Interviewer: The target is an ACT domain-containing protein from Clostridium tunisiense.

Target sequence: MQVNARLSEGIVSFVRIVNYLRRKEIEIKSINMRSSEGSIIYINMDFSDVHSQKYIINNISKLEDVESIEVV

Starting nanobody, numbered sequentially: QVQLVESGGGLVQAGGSLRLSCAASGITDLLKYMGWYRQAPGKERELVAGITSSGSSTYYADSVKGRFTISRDNAKNTVYLQMNSLKPEDTAVYYCAANYVPKRVFGYWGQGTQVTVSS

Backbone model:
Amino acid sequence: MQVNARLSEGIVSFVRIVNYLRRKEIEIKSINMRSSEGSIIYINMDFSDVHSQKYIINNISKLEDVESIEVV
Amino acid sequence: QVQLVESGGGLVQAGGSLRLSCAASGITDLLKYMGWYRQAPGKERELVAGITSSGSSTYYADSVKGRFTISRDNAKNTVYLQMNSLKPEDTAVYYCAANYVPKRVFGYWGQGTQVTVSS
Repeated sequence: MQVNARLSEGIVSFVRIVNYLRRKEIEIKSINMRSSEGSIIYINMDFSDVHSQKYIINNISKLEDVESIEVV
Repeated sequence: QVQLVESGGGLVQAGGSLRLSCAASGITDLLKYMGWYRQAPGKERELVAGITSSGSSTYYADSVKGRFTISRDNAKNTVYLQMNSLKPEDTAVYYCAANYVPKRVFGYWGQGTQVTVSS
């Protein structure tokens, strides 16, 4: 399952989301980050099928600096 | 995993009204915010109106306040834009948009519906 997310706090957001997913024991197959204007980053994540799409969306949406989520 | 389908666009005379509809399908129970953007030729896309999933909070661009009303029907997973007192400046392609967080930056977009207001 692939997810695109837009986050607002640059590299701080990247560290936060990785740490959060690790604490939740959510398995990540790959993660790619691209910087944009200001402190905006775009992250593409590929998740193991162990967790449901709703579970992944619900966990990511709780992070304050997540501005949008798209399941690809 | 979310699909948005707009309808209700068309040609209307200035001073007239149109009602746009946006039906959402897929994983819709986690959507937190939906809205309408518009884009006129040669211009940037602008947010026109937005509404939270609970219906408790709405946003309107200053150019449409008092003329446009956003609403939603959660049973149908549908968001509406009632557009009254239409002006030629409202001519644009109108896009439905949705997000899994309650913020006005959107991950999902519809194909758009053309609204043309003749003088």

Designer: Every structure and outcome here is a computed prediction, and none has been confirmed by experiment.

Interviewer: What does N99T+G107M do to the nanobody?

Designer: It ranks far lower, with no reliable pose. In CDR3, Asn99 hydrogen-bonds to the backbone of target Glu67 and Ile69, while Gly107 grazes the same strand. Threonine may be too short for those bonds, or methionine too bulky.

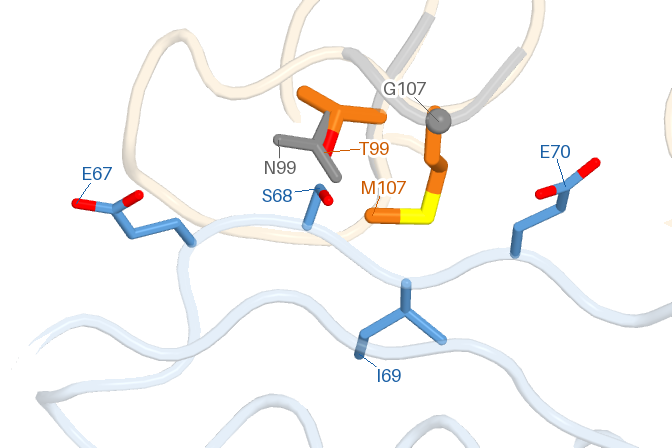
N99T+G107M overlaid on the parent pose by target Glu67 to Glu70, with old side chains gray, new ones orange and target residues blue. The close-ups each come from a single predicted structure, whose polar contacts are dashed; the discussion ignores those that don't recur across predictions.

Interviewer: And I27F+L30K, in CDR1?

Designer: The predicted effect is strongly negative, leaving placement uncertain. Ile27 rests against target Gln53 and Lys54, and Leu30 against Lys54 and Ile57. Phenylalanine could crowd this helix, and the new lysine could repel Lys54.

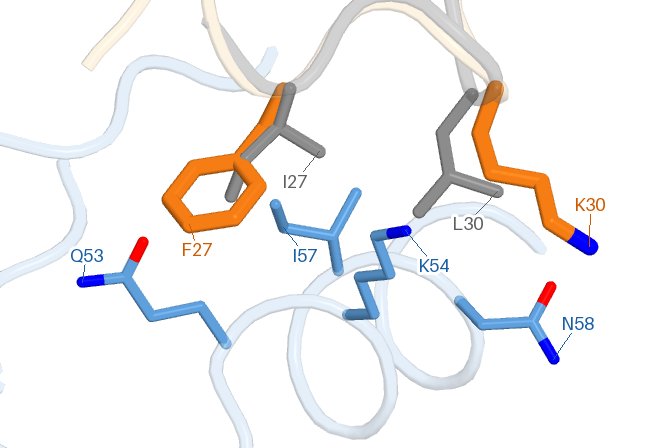
I27F+L30K overlaid on the parent pose by target Gln53, Lys54, Ile57 and Asn58.

Interviewer: How does L30F+Y108D fare?

Designer: It ranks much lower and finds no convincing pose. Tyr108 in CDR3 lies against target Glu70 and hydrogen-bonds to the Val71 backbone. Aspartate would put like charges together, while Phe30 may overfill leucine's place.

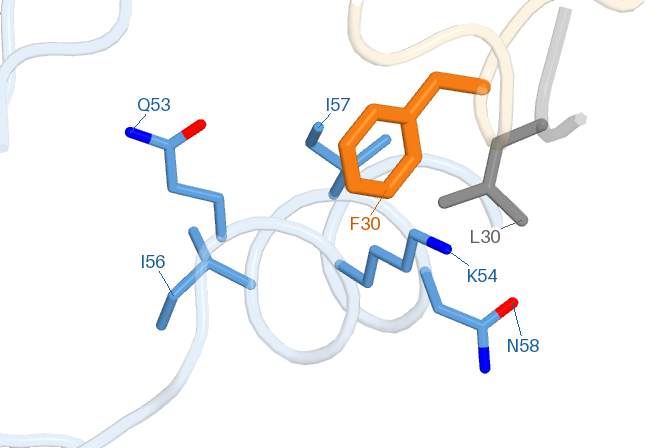
L30F overlaid on the parent pose by target Lys54, Ile57 and their neighbours.

Interviewer: What about D29Y+V105T?

Designer: It is predicted to be highly deleterious, with no dependable complex. Tyrosine cannot keep Asp29's salt bridge to target Lys54, a plausible cause, though Val105's packing on target Arg6 may suffer too.

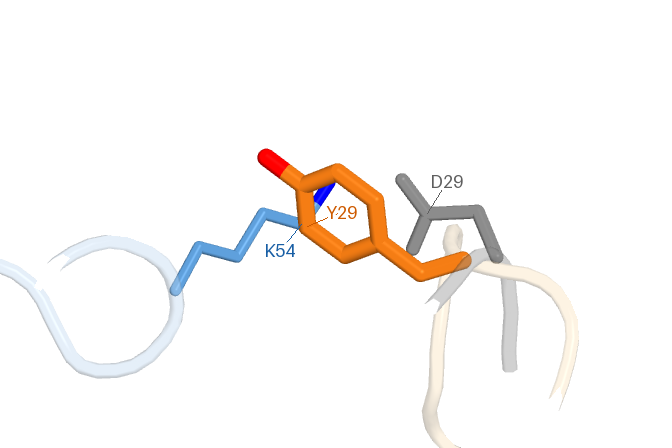
D29Y overlaid on the parent pose by target Lys54.

Interviewer: What happens with R104W+G107P?

Designer: The modelled interface improves, and this becomes the parent sequence. Pro107 packs against target Ser68, Ile69 and Glu70, which glycine only brushes, and may stiffen CDR3. Position 104 has no persistent contact either way, though it could contribute. The gain comes despite Lys103 losing hydrogen bonds to the backbone of target Glu64 and Val66.

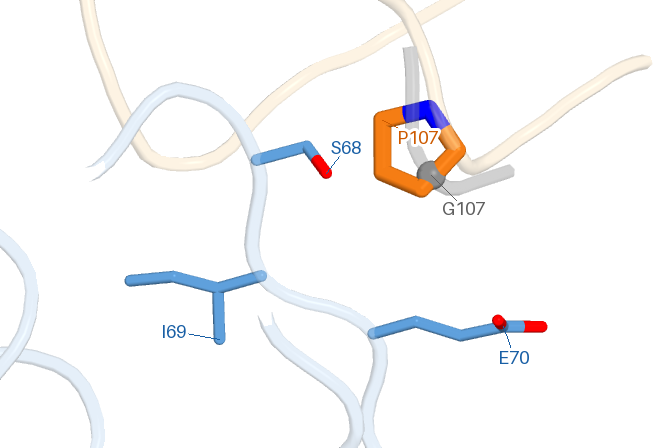
G107P beside target Ser68, Ile69 and Glu70.

Interviewer: And N99V+V101I?

Designer: This ranks far below the parent sequence, without a trustworthy pose. Valine lacks the amide with which Asn99 can bond to target Glu67. Val101 nestles among target Ser61, Val66, Glu67 and Ile69, where isoleucine may be too large.

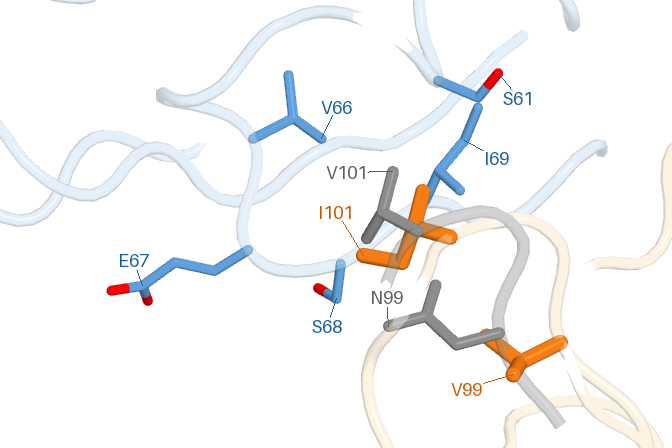
N99V+V101I by target Ser61 and Val66 to Ile69.

Interviewer: What comes of L30P+Y108W?

Designer: The modelled interface deteriorates sharply, and no clear pose emerges. Proline could distort CDR1 and lose leucine's contact with the target helix. Tryptophan stays aromatic but may not reproduce Tyr108's bond to target Val71.

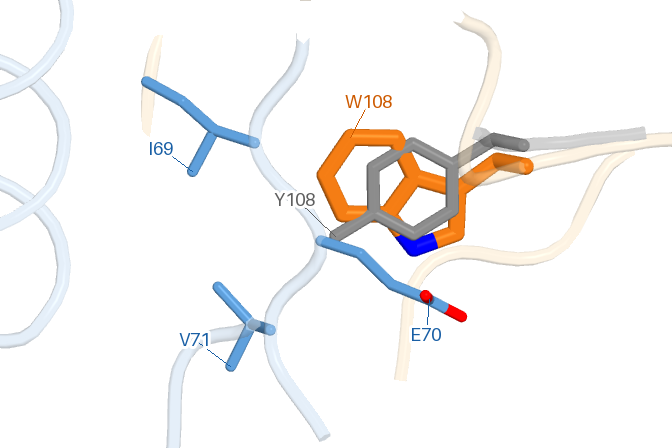
Y108W overlaid on the parent pose by target Ile69, Glu70 and Val71.

Interviewer: How about D29L+V101A?

Designer: It is predicted to bind much more weakly, with its position unresolved. Leucine gives up the salt bridge to target Lys54, and alanine probably leaves a gap near target Val66 and Ile69.

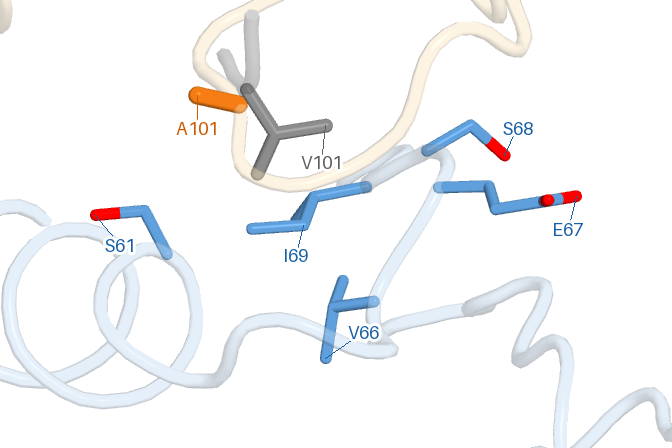
V101A overlaid on the parent pose by target Ser61 and Val66 to Ile69.

Interviewer: What does T52N+V105N do?

Designer: It ranks higher, and both changes are kept. Asn105 retains valine's contact with target Arg6 and also reaches Glu67, charged neighbours that may suit an amide. Position 52 in CDR2 has no stable contact before or after, but its share cannot be separated.

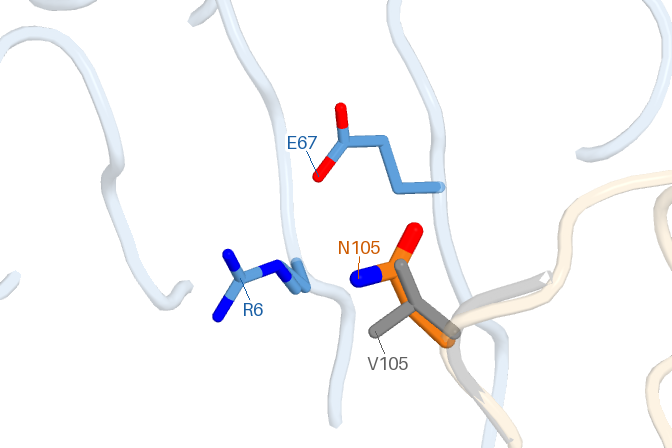
V105N beside target Arg6 and Glu67.

Interviewer: And N105V+P107G?

Designer: The predicted effect is strongly negative. Val105 touches target Arg6 but loses Glu67, and Gly107 only skims Ser68 and Glu70. Binder Trp104 and Asn52 remain, so the earlier gains probably depend on at least one of the reverted residues.

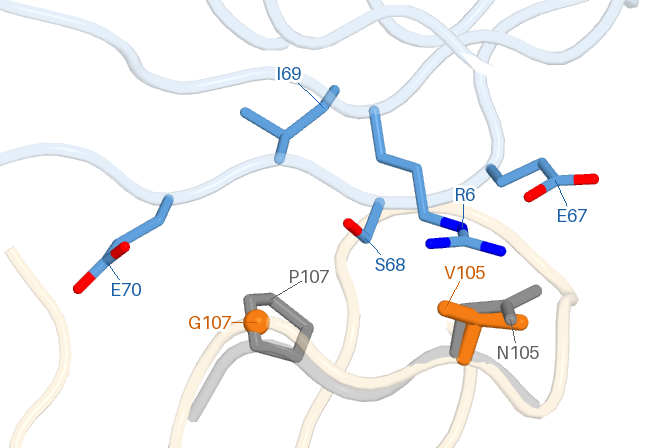
N105V+P107G beside target Arg6 and Glu67 to Glu70.

Interviewer: What about V101T+N105V?

Designer: It ranks lower. Thr101 keeps valine's neighbours and adds a hydrogen bond to the backbone of target Glu67, while Val105 still touches Arg6 and Glu67. The contacts don't explain the drop, though burying a hydroxyl may be costly.

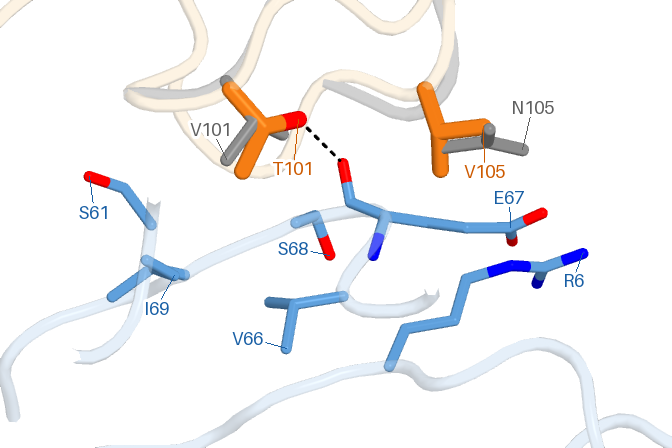
V101T+N105V beside target Arg6, Ser61 and Val66 to Ile69.

Interviewer: How does V101K+K103H come out?

Designer: It ranks far lower. Lys101 adds hydrogen bonds to the backbone of target Ser61 and Leu63, but His103 lacks the bond to Glu64 that Lys103 makes in the current parent sequence. Binder Asn105 also loses target Glu67, while Gln1 and Leu30 gain helix contacts. A long, charged residue at 101 may shift the whole fit.

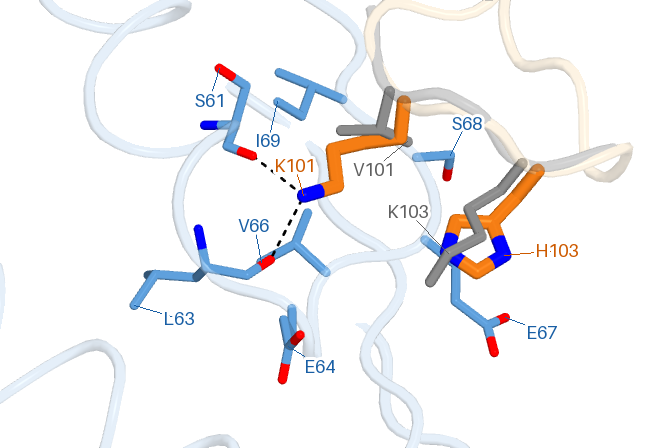
V101K+K103H beside target Ser61, Leu63, Glu64 and Val66 to Ile69.

Interviewer: And T28V+M34T?

Designer: It is predicted to be beneficial and becomes the parent sequence. Neither CDR1 position touches the target consistently, before or after, so contacts offer no explanation. An effect on loop shape is possible.

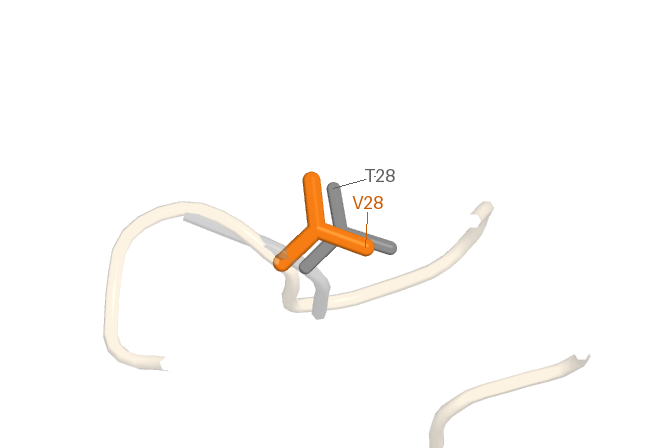
T28V, with no target residue near enough to draw.

Interviewer: What happens with D29R+Y108S?

Designer: The modelled interface deteriorates greatly, leaving no credible pose. Arginine faces target Lys54 with a like charge, and serine is probably too small to cover Glu70 and reach Val71 as tyrosine does.

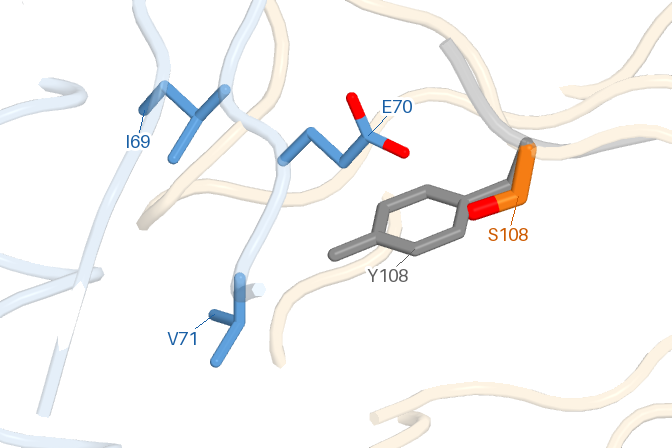
Y108S overlaid on the parent pose by target Ile69, Glu70 and Val71.

Interviewer: What does V101T+N105V do in this parent sequence?

Designer: Here it ranks much lower. Again the packing partners are preserved and Thr101 bonds to the backbone of target Glu67, so an extra hydrogen bond is no guarantee of a better design.

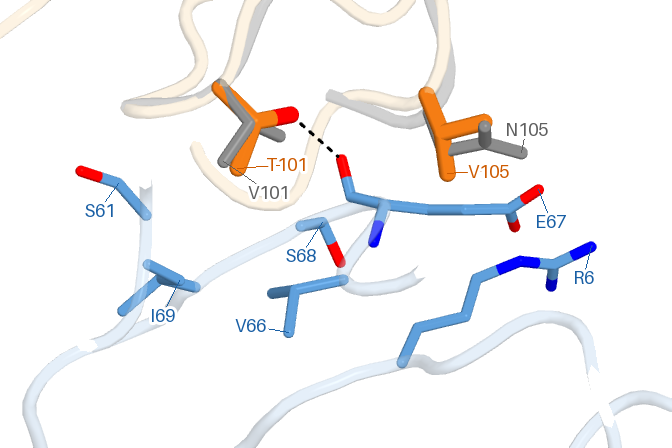
V101T+N105V by target Arg6, Ser61 and Val66 to Ile69.

Interviewer: And I27S+N105E?

Designer: It is predicted to be very deleterious, with no settled pose. Serine offers little of Ile27's nonpolar surface to target Gln53, Lys54 and Ile57. Glu105 could pair with target Arg6 but might be repelled by Glu67.

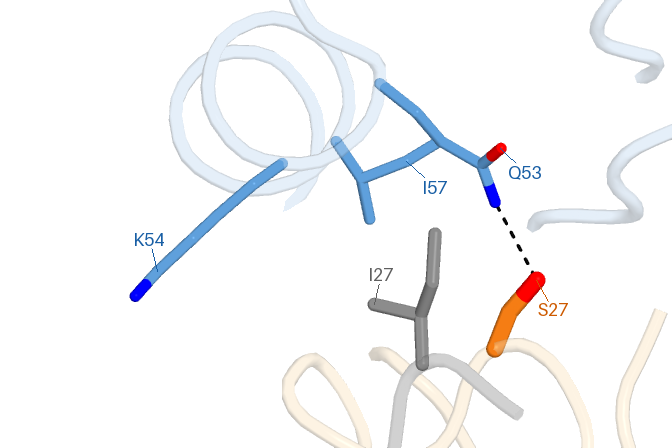
I27S beside target Gln53, Lys54 and Ile57.

Interviewer: How about D29A+Y100R?

Designer: It is predicted to bind far more weakly, and placement is unreliable. Alanine removes the charge paired with target Lys54. Arginine replaces the ring lying on target Ile57 and Ile69, a hydrophobic patch unlikely to welcome a charge.

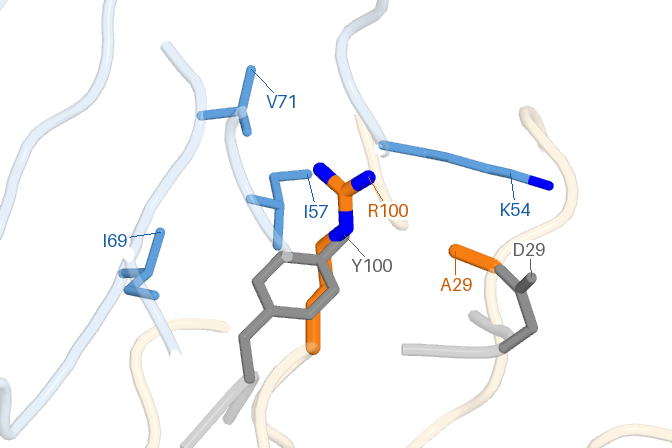
D29A+Y100R overlaid on the parent pose by target Lys54, Ile57, Ile69 and Val71.

Interviewer: And N105V+P107G in this parent sequence?

Designer: It again ranks far lower, now without a dependable pose. That fits a role for Asn105 against target Arg6 and Glu67, for Pro107 along Ser68 to Glu70, or for both.

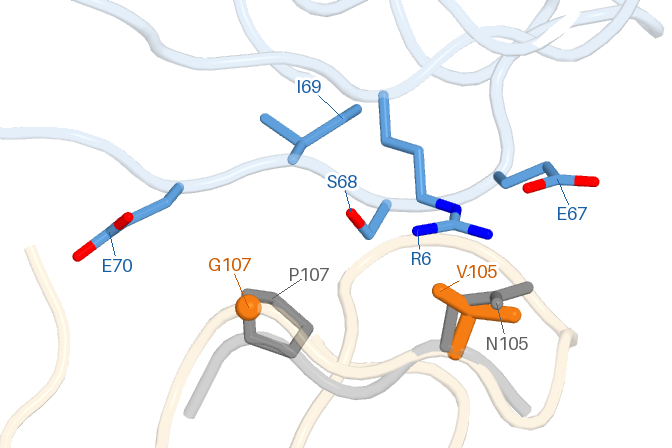
N105V+P107G by target Arg6 and Glu67 to Glu70.

Interviewer: What does Y33R+S54D do?

Designer: The predicted effect is positive, and both changes are kept. Binder positions 33 in CDR1 and 54 in CDR2 make no lasting target contact in either form, so the reason is unclear.

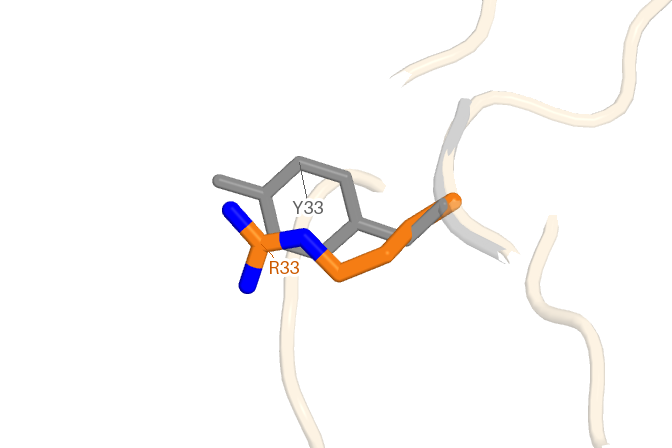
Y33R, with no target residue near enough to draw.

Interviewer: Which design is best overall?

Designer: That one, combining T28V+Y33R+M34T+T52N+S54D+R104W+V105N+G107P. It ranks far above the start, with a confidently predicted interface.

Final sequence: QVQLVESGGGLVQAGGSLRLSCAASGIVDLLKRTGWYRQAPGKERELVAGINSDGSSTYYADSVKGRFTISRDNAKNTVYLQMNSLKPEDTAVYYCAANYVPKWNFPYWGQGTQVTVSS

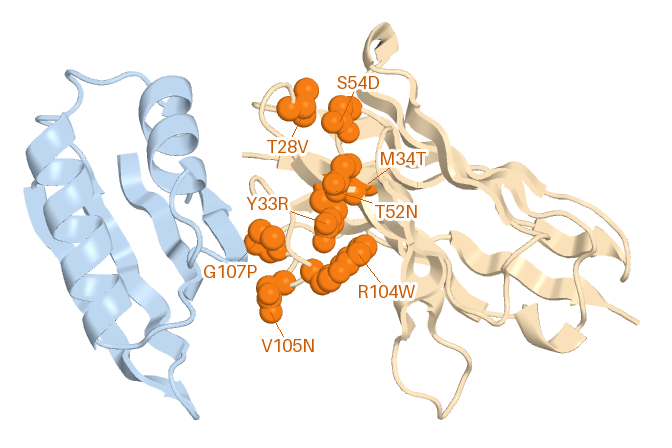
The final complex, with the target pale blue, the binder pale orange and changed side chains as orange spheres.

Interviewer: What does this target want from a binder?

Designer: Against the target helix, the predictions favor aliphatic Ile27 and Leu30, with acidic Asp29 facing target Lys54. In CDR3 they favor aromatic Tyr100 over target Ile57 and Ile69, and compact, nonpolar Val101 beside Val66. Asn99, Lys103 and Tyr108 supply hydrogen bonds to the target backbone at Glu67, Glu64 and Val71. Neutral, polar Asn105 appears to suit target Arg6 and Glu67, and rigid Pro107 the strand from Ser68 to Glu70.

They disfavor losing the acid at binder position 29, resizing or charging the hydrophobic contacts, replacing Asn99 or Tyr108, and reverting 105 and 107 together. Because the changes all come in pairs, each single-residue preference remains an inference.